# Fitting a nanobody to Blattabacterium thioredoxin

How does a binder grip a surface made mostly of loops? This site on Blattabacterium thioredoxin mixes nonpolar side chains, which favor burial, with polar groups that need hydrogen-bond partners once water is displaced. Every structure here, and every verdict on binding, is computed rather than measured.

Target: MLQEINDGNFEKLISESKNPVMVDFWAPWCAPCRALSILLEEIFSEYHTKVSVFKLNVDNNPKISSKYGIRSIPTMIFFKNGKKKDLHIGILSKEDIRKKLDALIVT

Starting nanobody: QLQLVESGGGLVQAGGSMRLSCAASGFISNILVGWHRQAPGKQRELVAKISGDSTSYDDSVKGRFTISRDNTKNTVYLQMNSLKVEDTAVYYCAALDSYGYWTLIYWGQGTQVTVSS

A model of the two together, with the target as the first chain:
């Protein structure tokens, strides 16, 4: 199961991570969000030593959601060295997610 | 951009009733609308949702709360009966407007409901 993060620990986890980080902004009552979560669980098994993958439930985390202007879900935000590198709104195929993670790792 | 404005909150005695309204600035007939609440010191929780004619409720409010929609007024209601002190919370209206691969989320600013005994 992917780790859930929150308003209280988000900044620390992003800034202190040695690996690149991807955060899935989601809500349980959002159907495409649930579909993406299934794909991310599969991908995490491939990337767990190279990328940190977290989920943030927007229903319960208004501070971080507002900070990043989350108006659409699911939204994936990609971080490296504490800096936002990429953002995608909506579900992606597993292969497109792999492409984004691979790019994040090498850059 | 869809705007949601809640109204109808206030002070009510335990056992009483109250109706909340969520007025939308646009069409809501084909979107998922939910009422959430956040009690002091607790996380926000979904208590009721409506999509088309389909409704769903959290177990803590089943039989006491009813969600309904008036498409001619673009308004969603939450009828709250047999209120308990535990129902004290800020109540938020939210909407999910789905586009297949992604969903726009909209939140109202909330309305306070206080249930006294």
């Amino acid at each position: 199961m992917l780790q859930e993060i929150n308003d209280g620990n988000f900044e620390k986890l992003i800034s202190e991570s040695k690996n690149p980080v991807m955060v899935d902004f989601w809500a349980p009552w959002c159907a495409p969000c649930r579909a993406l979560s299934i794909l991310l669980e599969e991908i995490f098994s491939e990337y767990h030593t190279k990328v940190s993958v977290f989920k943030l439930n927007v229903d319960n985390n208004p501070k971080i959601s507002s900070k990043y202007g989350i108006r659409s879900i699911p939204t994936m935000i990609f971080f490296k060295n504490g800096k936002k590198k990429d953002l995608h709104i909506g579900i992606l195929s597993k292969e497109d997610i792999r492409k984004k993670l691979d790019a994040l790792i090498v850059t | 951009q869809l705007q949601l404005v809640e109204s109808g909150g206030g002070l009510v005695q335990a056992g009483g009733s109250m109706r909340l309204s969520c007025a939308a600035s646009g069409f809501i007939s084909n979107i998922l609308v939910g009422w959430h609440r956040q009690a002091p010191g607790k996380q926000r929780e979904l208590v009721a949702k409506i999509s088309g004619d389909s409704t769903s409720y959290d177990d803590s409010v089943k039989g006491r709360f009813t969600i309904s929609r008036d498409n001619t007024k673009n308004t969603v209601y939450l009828q709250m009966n047999s209120l308990k002190v535990e129902d004290t919370a800020v109540y938020y209206c939210a909407a999910l407007d789905s586009y297949g691969y992604w969903t726009l989320i909209y939140w109202g600013q909330g309305t306070q409901v206080t249930v006294s005994s």

Numbering is sequential along each chain, not by an antibody scheme. Each variant carries substitutions in the binder and is compared with the incumbent, the best design so far.

## Ala94Trp and Thr103Trp

In the binder's CDR3 loop, Ala94 rests against target Trp29, while Thr103 hydrogen-bonds to target Ile73, backbone to backbone. With tryptophan at both positions, is binding stronger or weaker?

Prediction: Weaker. No reliable pose emerges. Crowding is plausible, but neither substitution can be blamed alone.

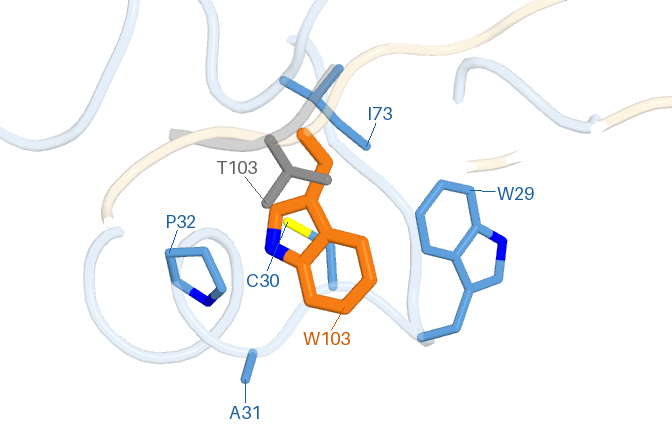
Thr103Trp near target Trp29, Cys30 and Ile73, with the old side chain gray, the new one orange and target residues blue. Here and below, any dashes link polar atoms that lie close in one sampled model; the text counts only contacts that most of the models share.

## Tyr106Asp

CDR3's Tyr106 only grazes target Arg71. Does aspartate make a better or a worse binder?

Prediction: A worse binder, with uncertain placement. A nearby arginine does not guarantee a salt bridge, and tyrosine's slight contact leaves the loss unexplained.

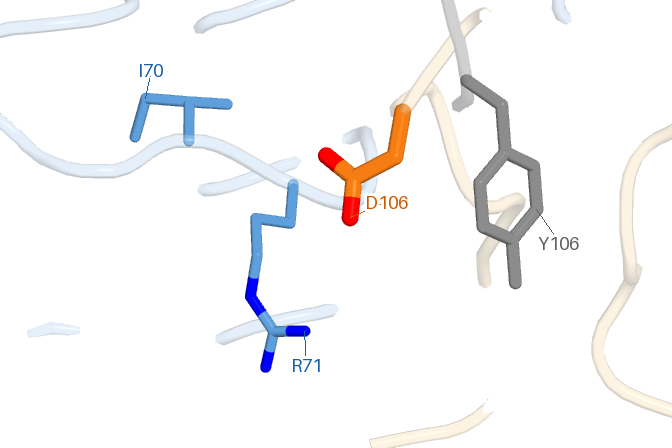
Tyr106Asp beside target Ile70 and Arg71.

## Ile105Asn

CDR3's Ile105 pairs its backbone with target Arg71 and packs against Arg71 and Ile73. Does asparagine weaken or strengthen the grip?

Prediction: It weakens it, leaving no dependable pose. A polar amide probably suits these surroundings less well than a hydrocarbon.

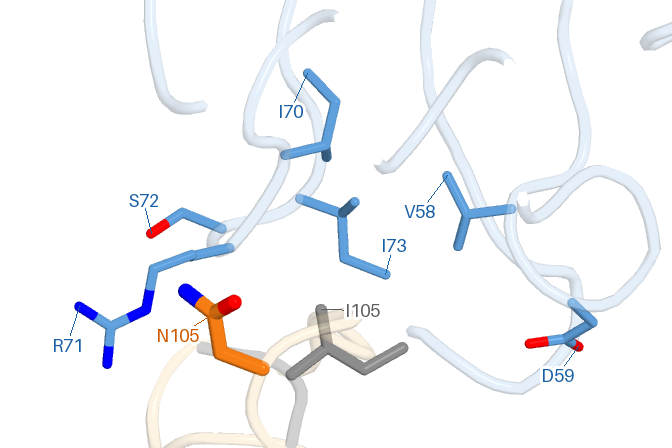
Ile105Asn laid onto the incumbent's pose, near target Val58, Arg71 and Ile73.

## Leu96Val

CDR3's Leu96 lies against target Trp29 and Cys30. True or false: the valine variant binds less tightly than the incumbent.

Prediction: True. Its position on the target is unresolved. Valine is also nonpolar, but may be too short to reach the same partners.

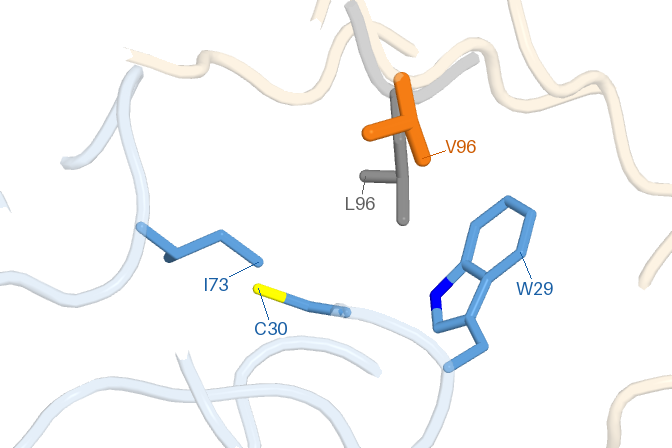
Leu96Val superimposed on the incumbent's pose, with target Trp29, Cys30 and Ile73.

## Thr103Arg

Binder Thr103 bonds to the backbone of target Ile73. Could arginine here weaken the interaction?

Prediction: Yes, it likely does. No convincing arrangement appears. Arginine offers the same backbone groups, so its length or charge is the probable obstacle.

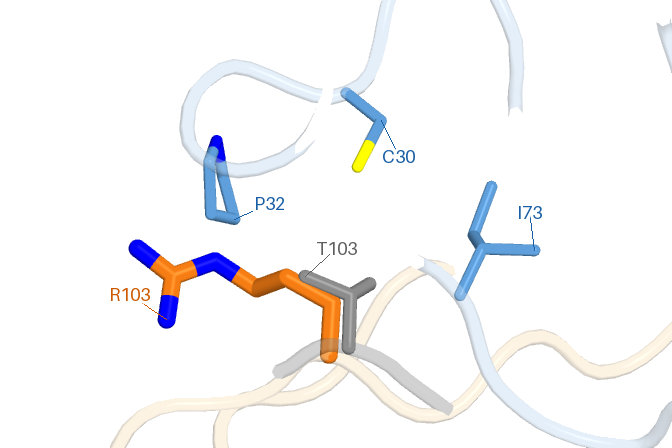
Thr103Arg near target Cys30, Pro32 and Ile73.

## Leu96His

Histidine replaces the binder leucine that meets target Trp29 and Cys30. Better binder, worse binder, or equivalent?

Prediction: Worse binder, without a settled pose. A flat, polar ring may fit this nonpolar patch poorly.

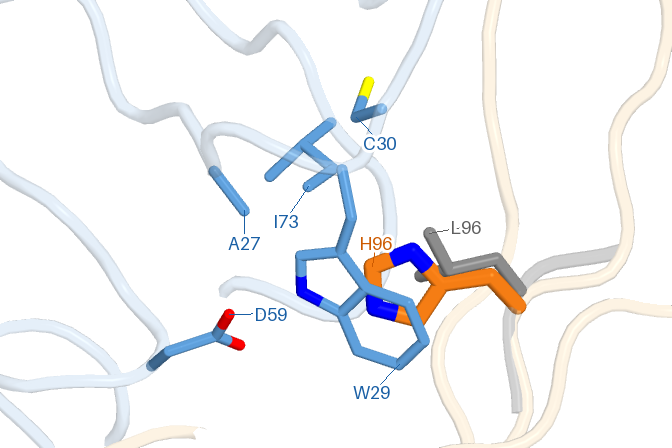
Leu96His near target Trp29, Cys30 and Asp59.

## Leu96Trp and Thr103Tyr

Binder Leu96 touches target Trp29 and Cys30, and binder Thr103 pairs with target Ile73. With tryptophan and tyrosine respectively, is binding stronger or weaker?

Prediction: Weaker. The new contacts cannot be trusted. Either ring, or both, may be too bulky.

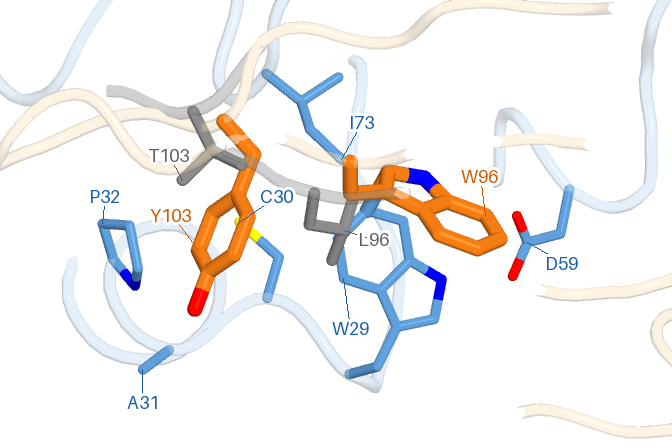
Leu96Trp and Thr103Tyr around target Trp29, Cys30, Pro32 and Ile73.

## Trp102Tyr

CDR3's Trp102 leans on target Ile89. Does tyrosine turn this into a better or a worse binder?

Prediction: A better binder, which replaces the starting design as incumbent. Tyr102 still meets Ile89, so the smaller ring may supply that packing while fitting more easily.

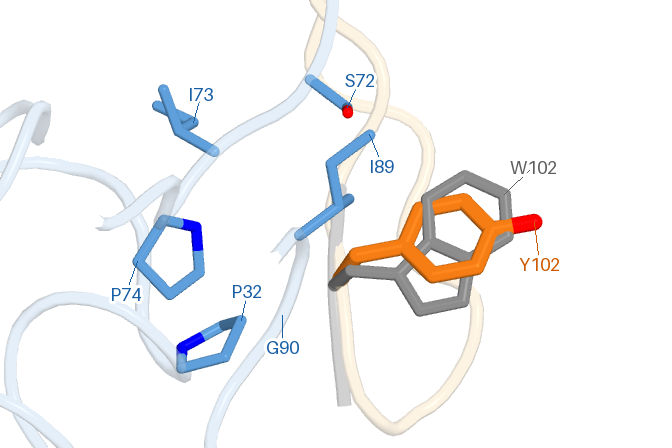
Trp102Tyr near target Ser72, Pro74 and Ile89.

## Val33Ile

Val33, in the binder's CDR1, scarcely reaches target Trp29. Does isoleucine loosen or tighten the grip?

Prediction: It loosens it greatly, and no credible pose remains. The contacts do not explain this; the extra carbon might disturb the nanobody's own packing.

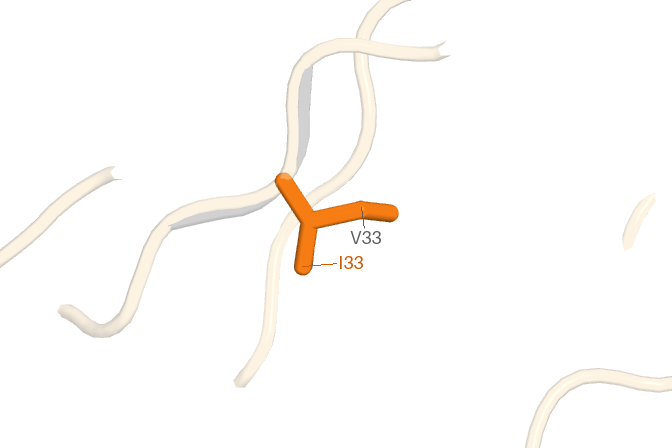
Val33Ile laid onto the incumbent's pose, with no target residue close enough to draw.

## Tyr102His

Binder Tyr102 sits against target Ile89. True or false: histidine here binds less tightly.

Prediction: False; binding is roughly equal. His102 keeps the Ile89 contact and hydrogen-bonds to target Ser72, as the backbone of binder Thr103 now does. These bonds may only repay the cost of shedding water. Tyrosine stays.

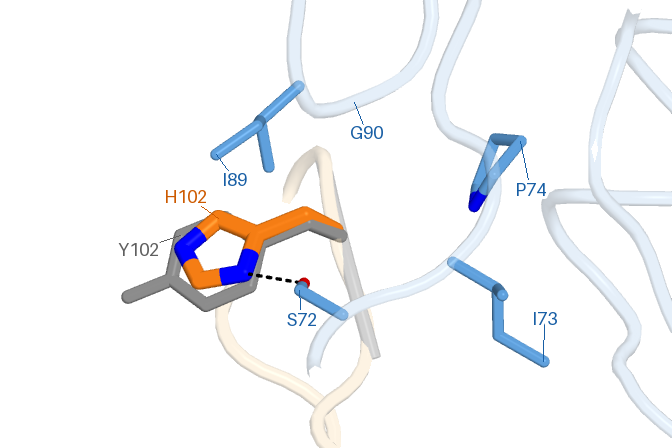
Tyr102His beside target Ser72 and Ile89.

## Ile105Leu

The incumbent's Ile105 holds target Arg71 backbone to backbone. Could leucine weaken the interaction?

Prediction: Unlikely; it should stay similar. The backbone bond survives, although binder Leu104 loses its packing against target Ser72. A hydrocarbon of the same size seems acceptable, but isoleucine is retained.

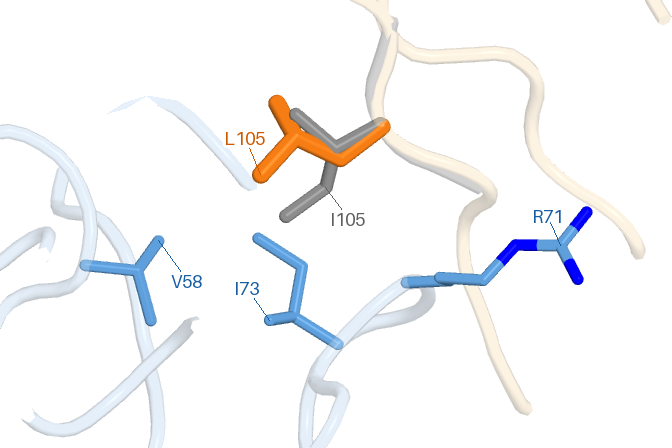
Ile105Leu near target Val58, Arg71 and Ile73.

## Leu104Trp

CDR3's Leu104 rests on target Ser72. Is the tryptophan variant better, worse, or equivalent?

Prediction: Far worse, with no trustworthy pose. The rigid double ring may displace its neighbors, which both bond to the target's backbone.

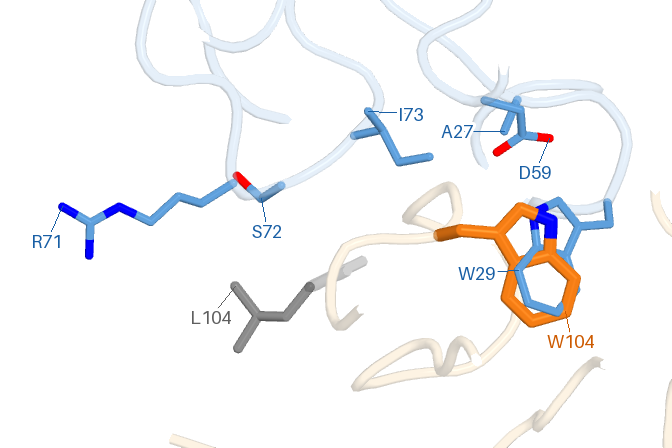
Leu104Trp overlaid on the incumbent's pose, near target Trp29, Arg71 and Ser72.

## Leu96Lys

Lysine replaces binder Leu96 beside target Trp29 and Cys30. Which word fits the binding: stronger or weaker?

Prediction: Much weaker. The complex is poorly defined, perhaps because burying a charge here is costly. Leucine has outperformed shorter, aromatic and charged replacements, suggesting that both shape and nonpolarity matter.

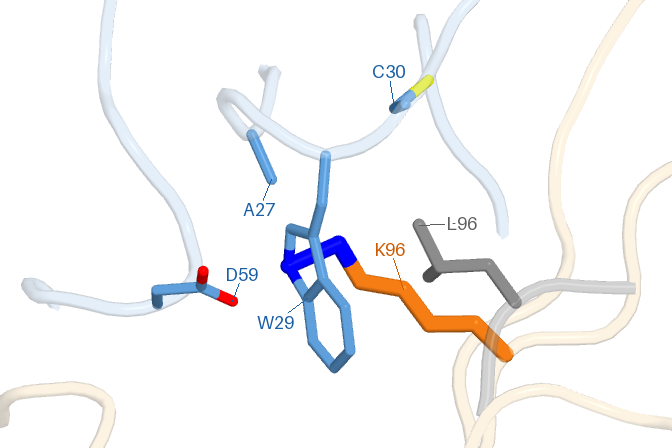
Leu96Lys with target Trp29, Cys30 and Asp59.

## Tyr101Gly and Leu104Lys

CDR3's Tyr101 meets target Ile91 through packing and backbone hydrogen bonding, while binder Leu104 touches target Ser72. Do glycine and lysine, respectively, make a better or a worse binder?

Prediction: A better binder, and both substitutions carry forward. Gly101 keeps the backbone bond without the packing, Lys104 merely brushes target Arg71 and Ser72, and binder Tyr102 now packs against Ser72. The loop may settle more comfortably, though the credit cannot be divided.

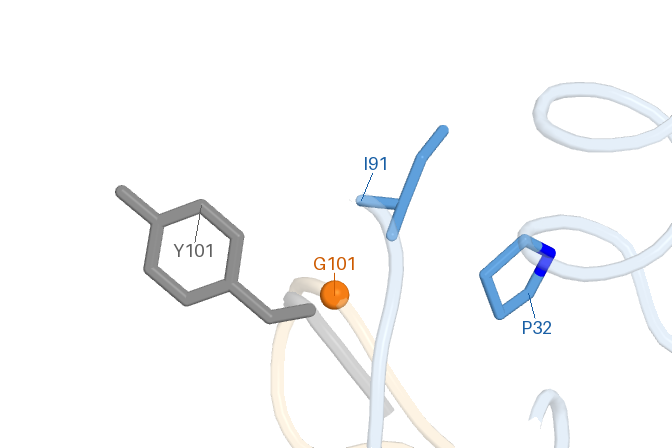
Tyr101Gly near target Pro32 and Ile91.

## Ala94Phe

Binder Ala94 reaches target Trp29 with only a methyl side chain. Does phenylalanine weaken or strengthen the grip?

Prediction: It weakens it sharply, and no clear pose is found. The space beside Trp29 probably cannot take a ring.

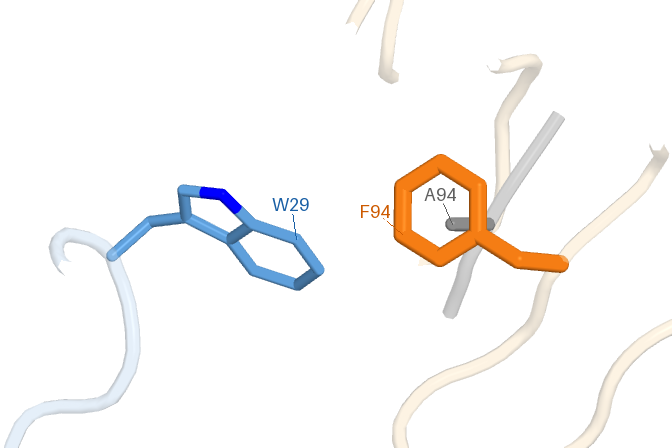
Ala94Phe beside target Trp29.

## Ala95Val

CDR3's Ala95 makes marginal contact with target Trp29. True or false: the valine variant binds less tightly.

Prediction: True. Valine's contact is just as marginal, so the interface offers no clear explanation.

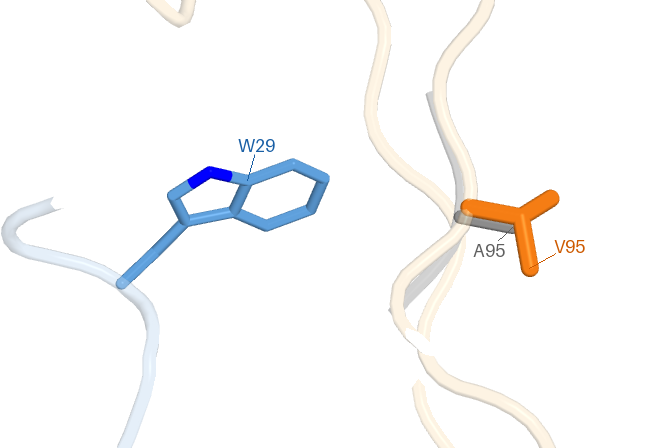
Ala95Val with target Trp29.

## Thr103Ser

In the incumbent, Thr103 packs against target Cys30 besides bonding to the backbone of Ile73. Could serine weaken the interaction?

Prediction: Unlikely; it should strengthen it greatly, and this variant becomes the incumbent. Ser103 keeps the backbone bond and gives up the Cys30 contact. Removing a methyl may relieve crowding, consistent with the poorer showing of larger residues here.

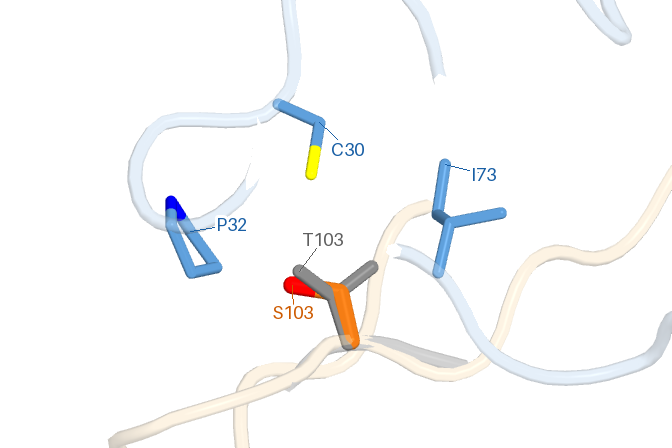
Thr103Ser near target Cys30, Pro32 and Ile73.

## Gly101Ala and Ile105Thr

Binder Gly101 and Ile105 pair with the backbones of target Ile91 and Arg71. With alanine and threonine respectively, is the binder better, worse, or equivalent?

Prediction: Far worse, with no reliable placement. Alanine may restrict the loop, or threonine may be too polar, as asparagine seems to be; this variant cannot separate the two.

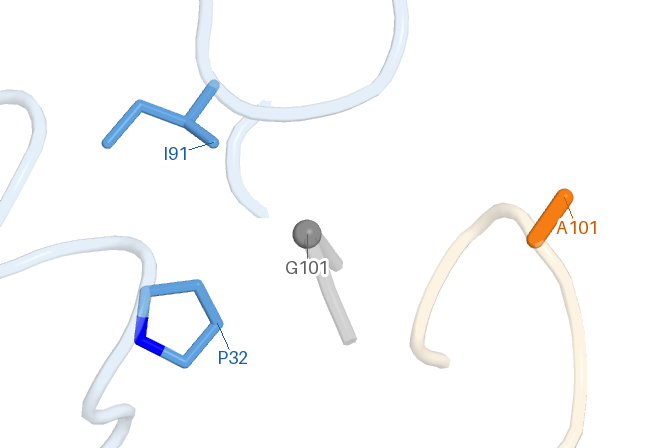
Gly101Ala laid onto the incumbent's pose, near target Pro32 and Ile91.

## Ala94Tyr

Tyrosine replaces binder Ala94, which lies against target Trp29. Is binding stronger or weaker?

Prediction: Much weaker. Tyr94 finds no consistent target contact. Framework His36 shifts from target Trp29 to Asp59, and binder Ile105 gains packing against target Ile73. As with phenylalanine, bulk probably spoils the fit around Trp29.

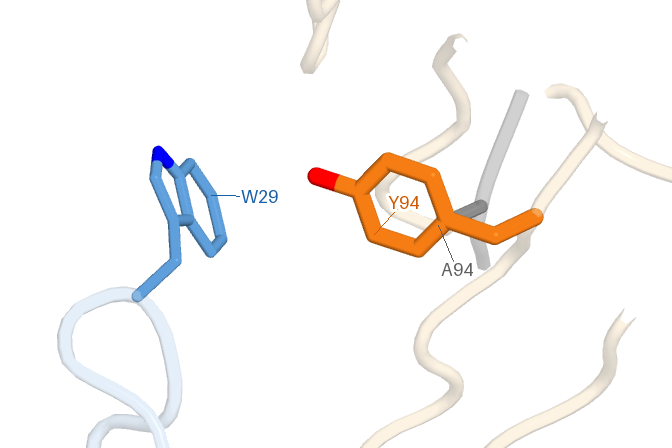
Ala94Tyr beside target Trp29.

## What does this target want?

The best design carries Tyr101Gly, Trp102Tyr, Thr103Ser and Leu104Lys, and is predicted to bind far better than the start, with a confidently modelled interface.

Final nanobody: QLQLVESGGGLVQAGGSMRLSCAASGFISNILVGWHRQAPGKQRELVAKISGDSTSYDDSVKGRFTISRDNTKNTVYLQMNSLKVEDTAVYYCAALDSYGGYSKIYWGQGTQVTVSS

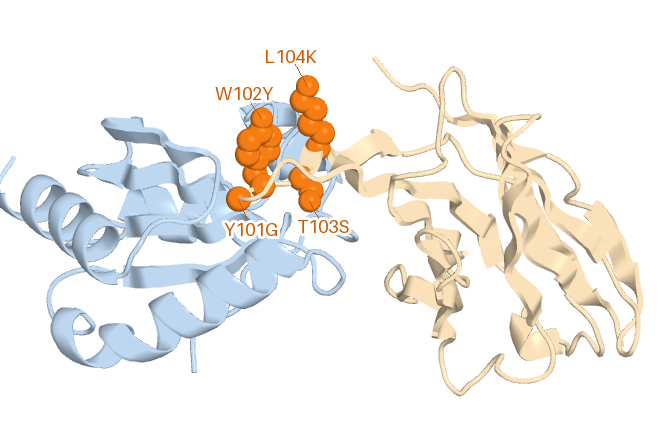
The final complex, with the target pale blue, the binder pale orange and side chains that differ from the start as orange spheres.

The predictions favor a snug cradle for target Trp29, formed by binder Leu32, His36, Leu46, Ala94 and Leu96, with a small residue at 94 and leucine at 96. Framework Gln43, Arg44 and Trp107 meet the target's Asp59–Asn60 segment, though their importance is untested.

They also favor backbone pairing from binder positions 101, 103 and 105 to target Ile91, Ile73 and Arg71. The preferred side chains are serine at 103, isoleucine or leucine at 105, and tyrosine or histidine at 102, against target Ile89. Gly101 and Lys104 are supported as a pair.

The predictions disfavor bulk at 94 and 103, tryptophan at 104, and polar residues at 96 and 105. They also favor leaving binder Val33, Ala95 and Tyr106 in place, however slight their contacts appear.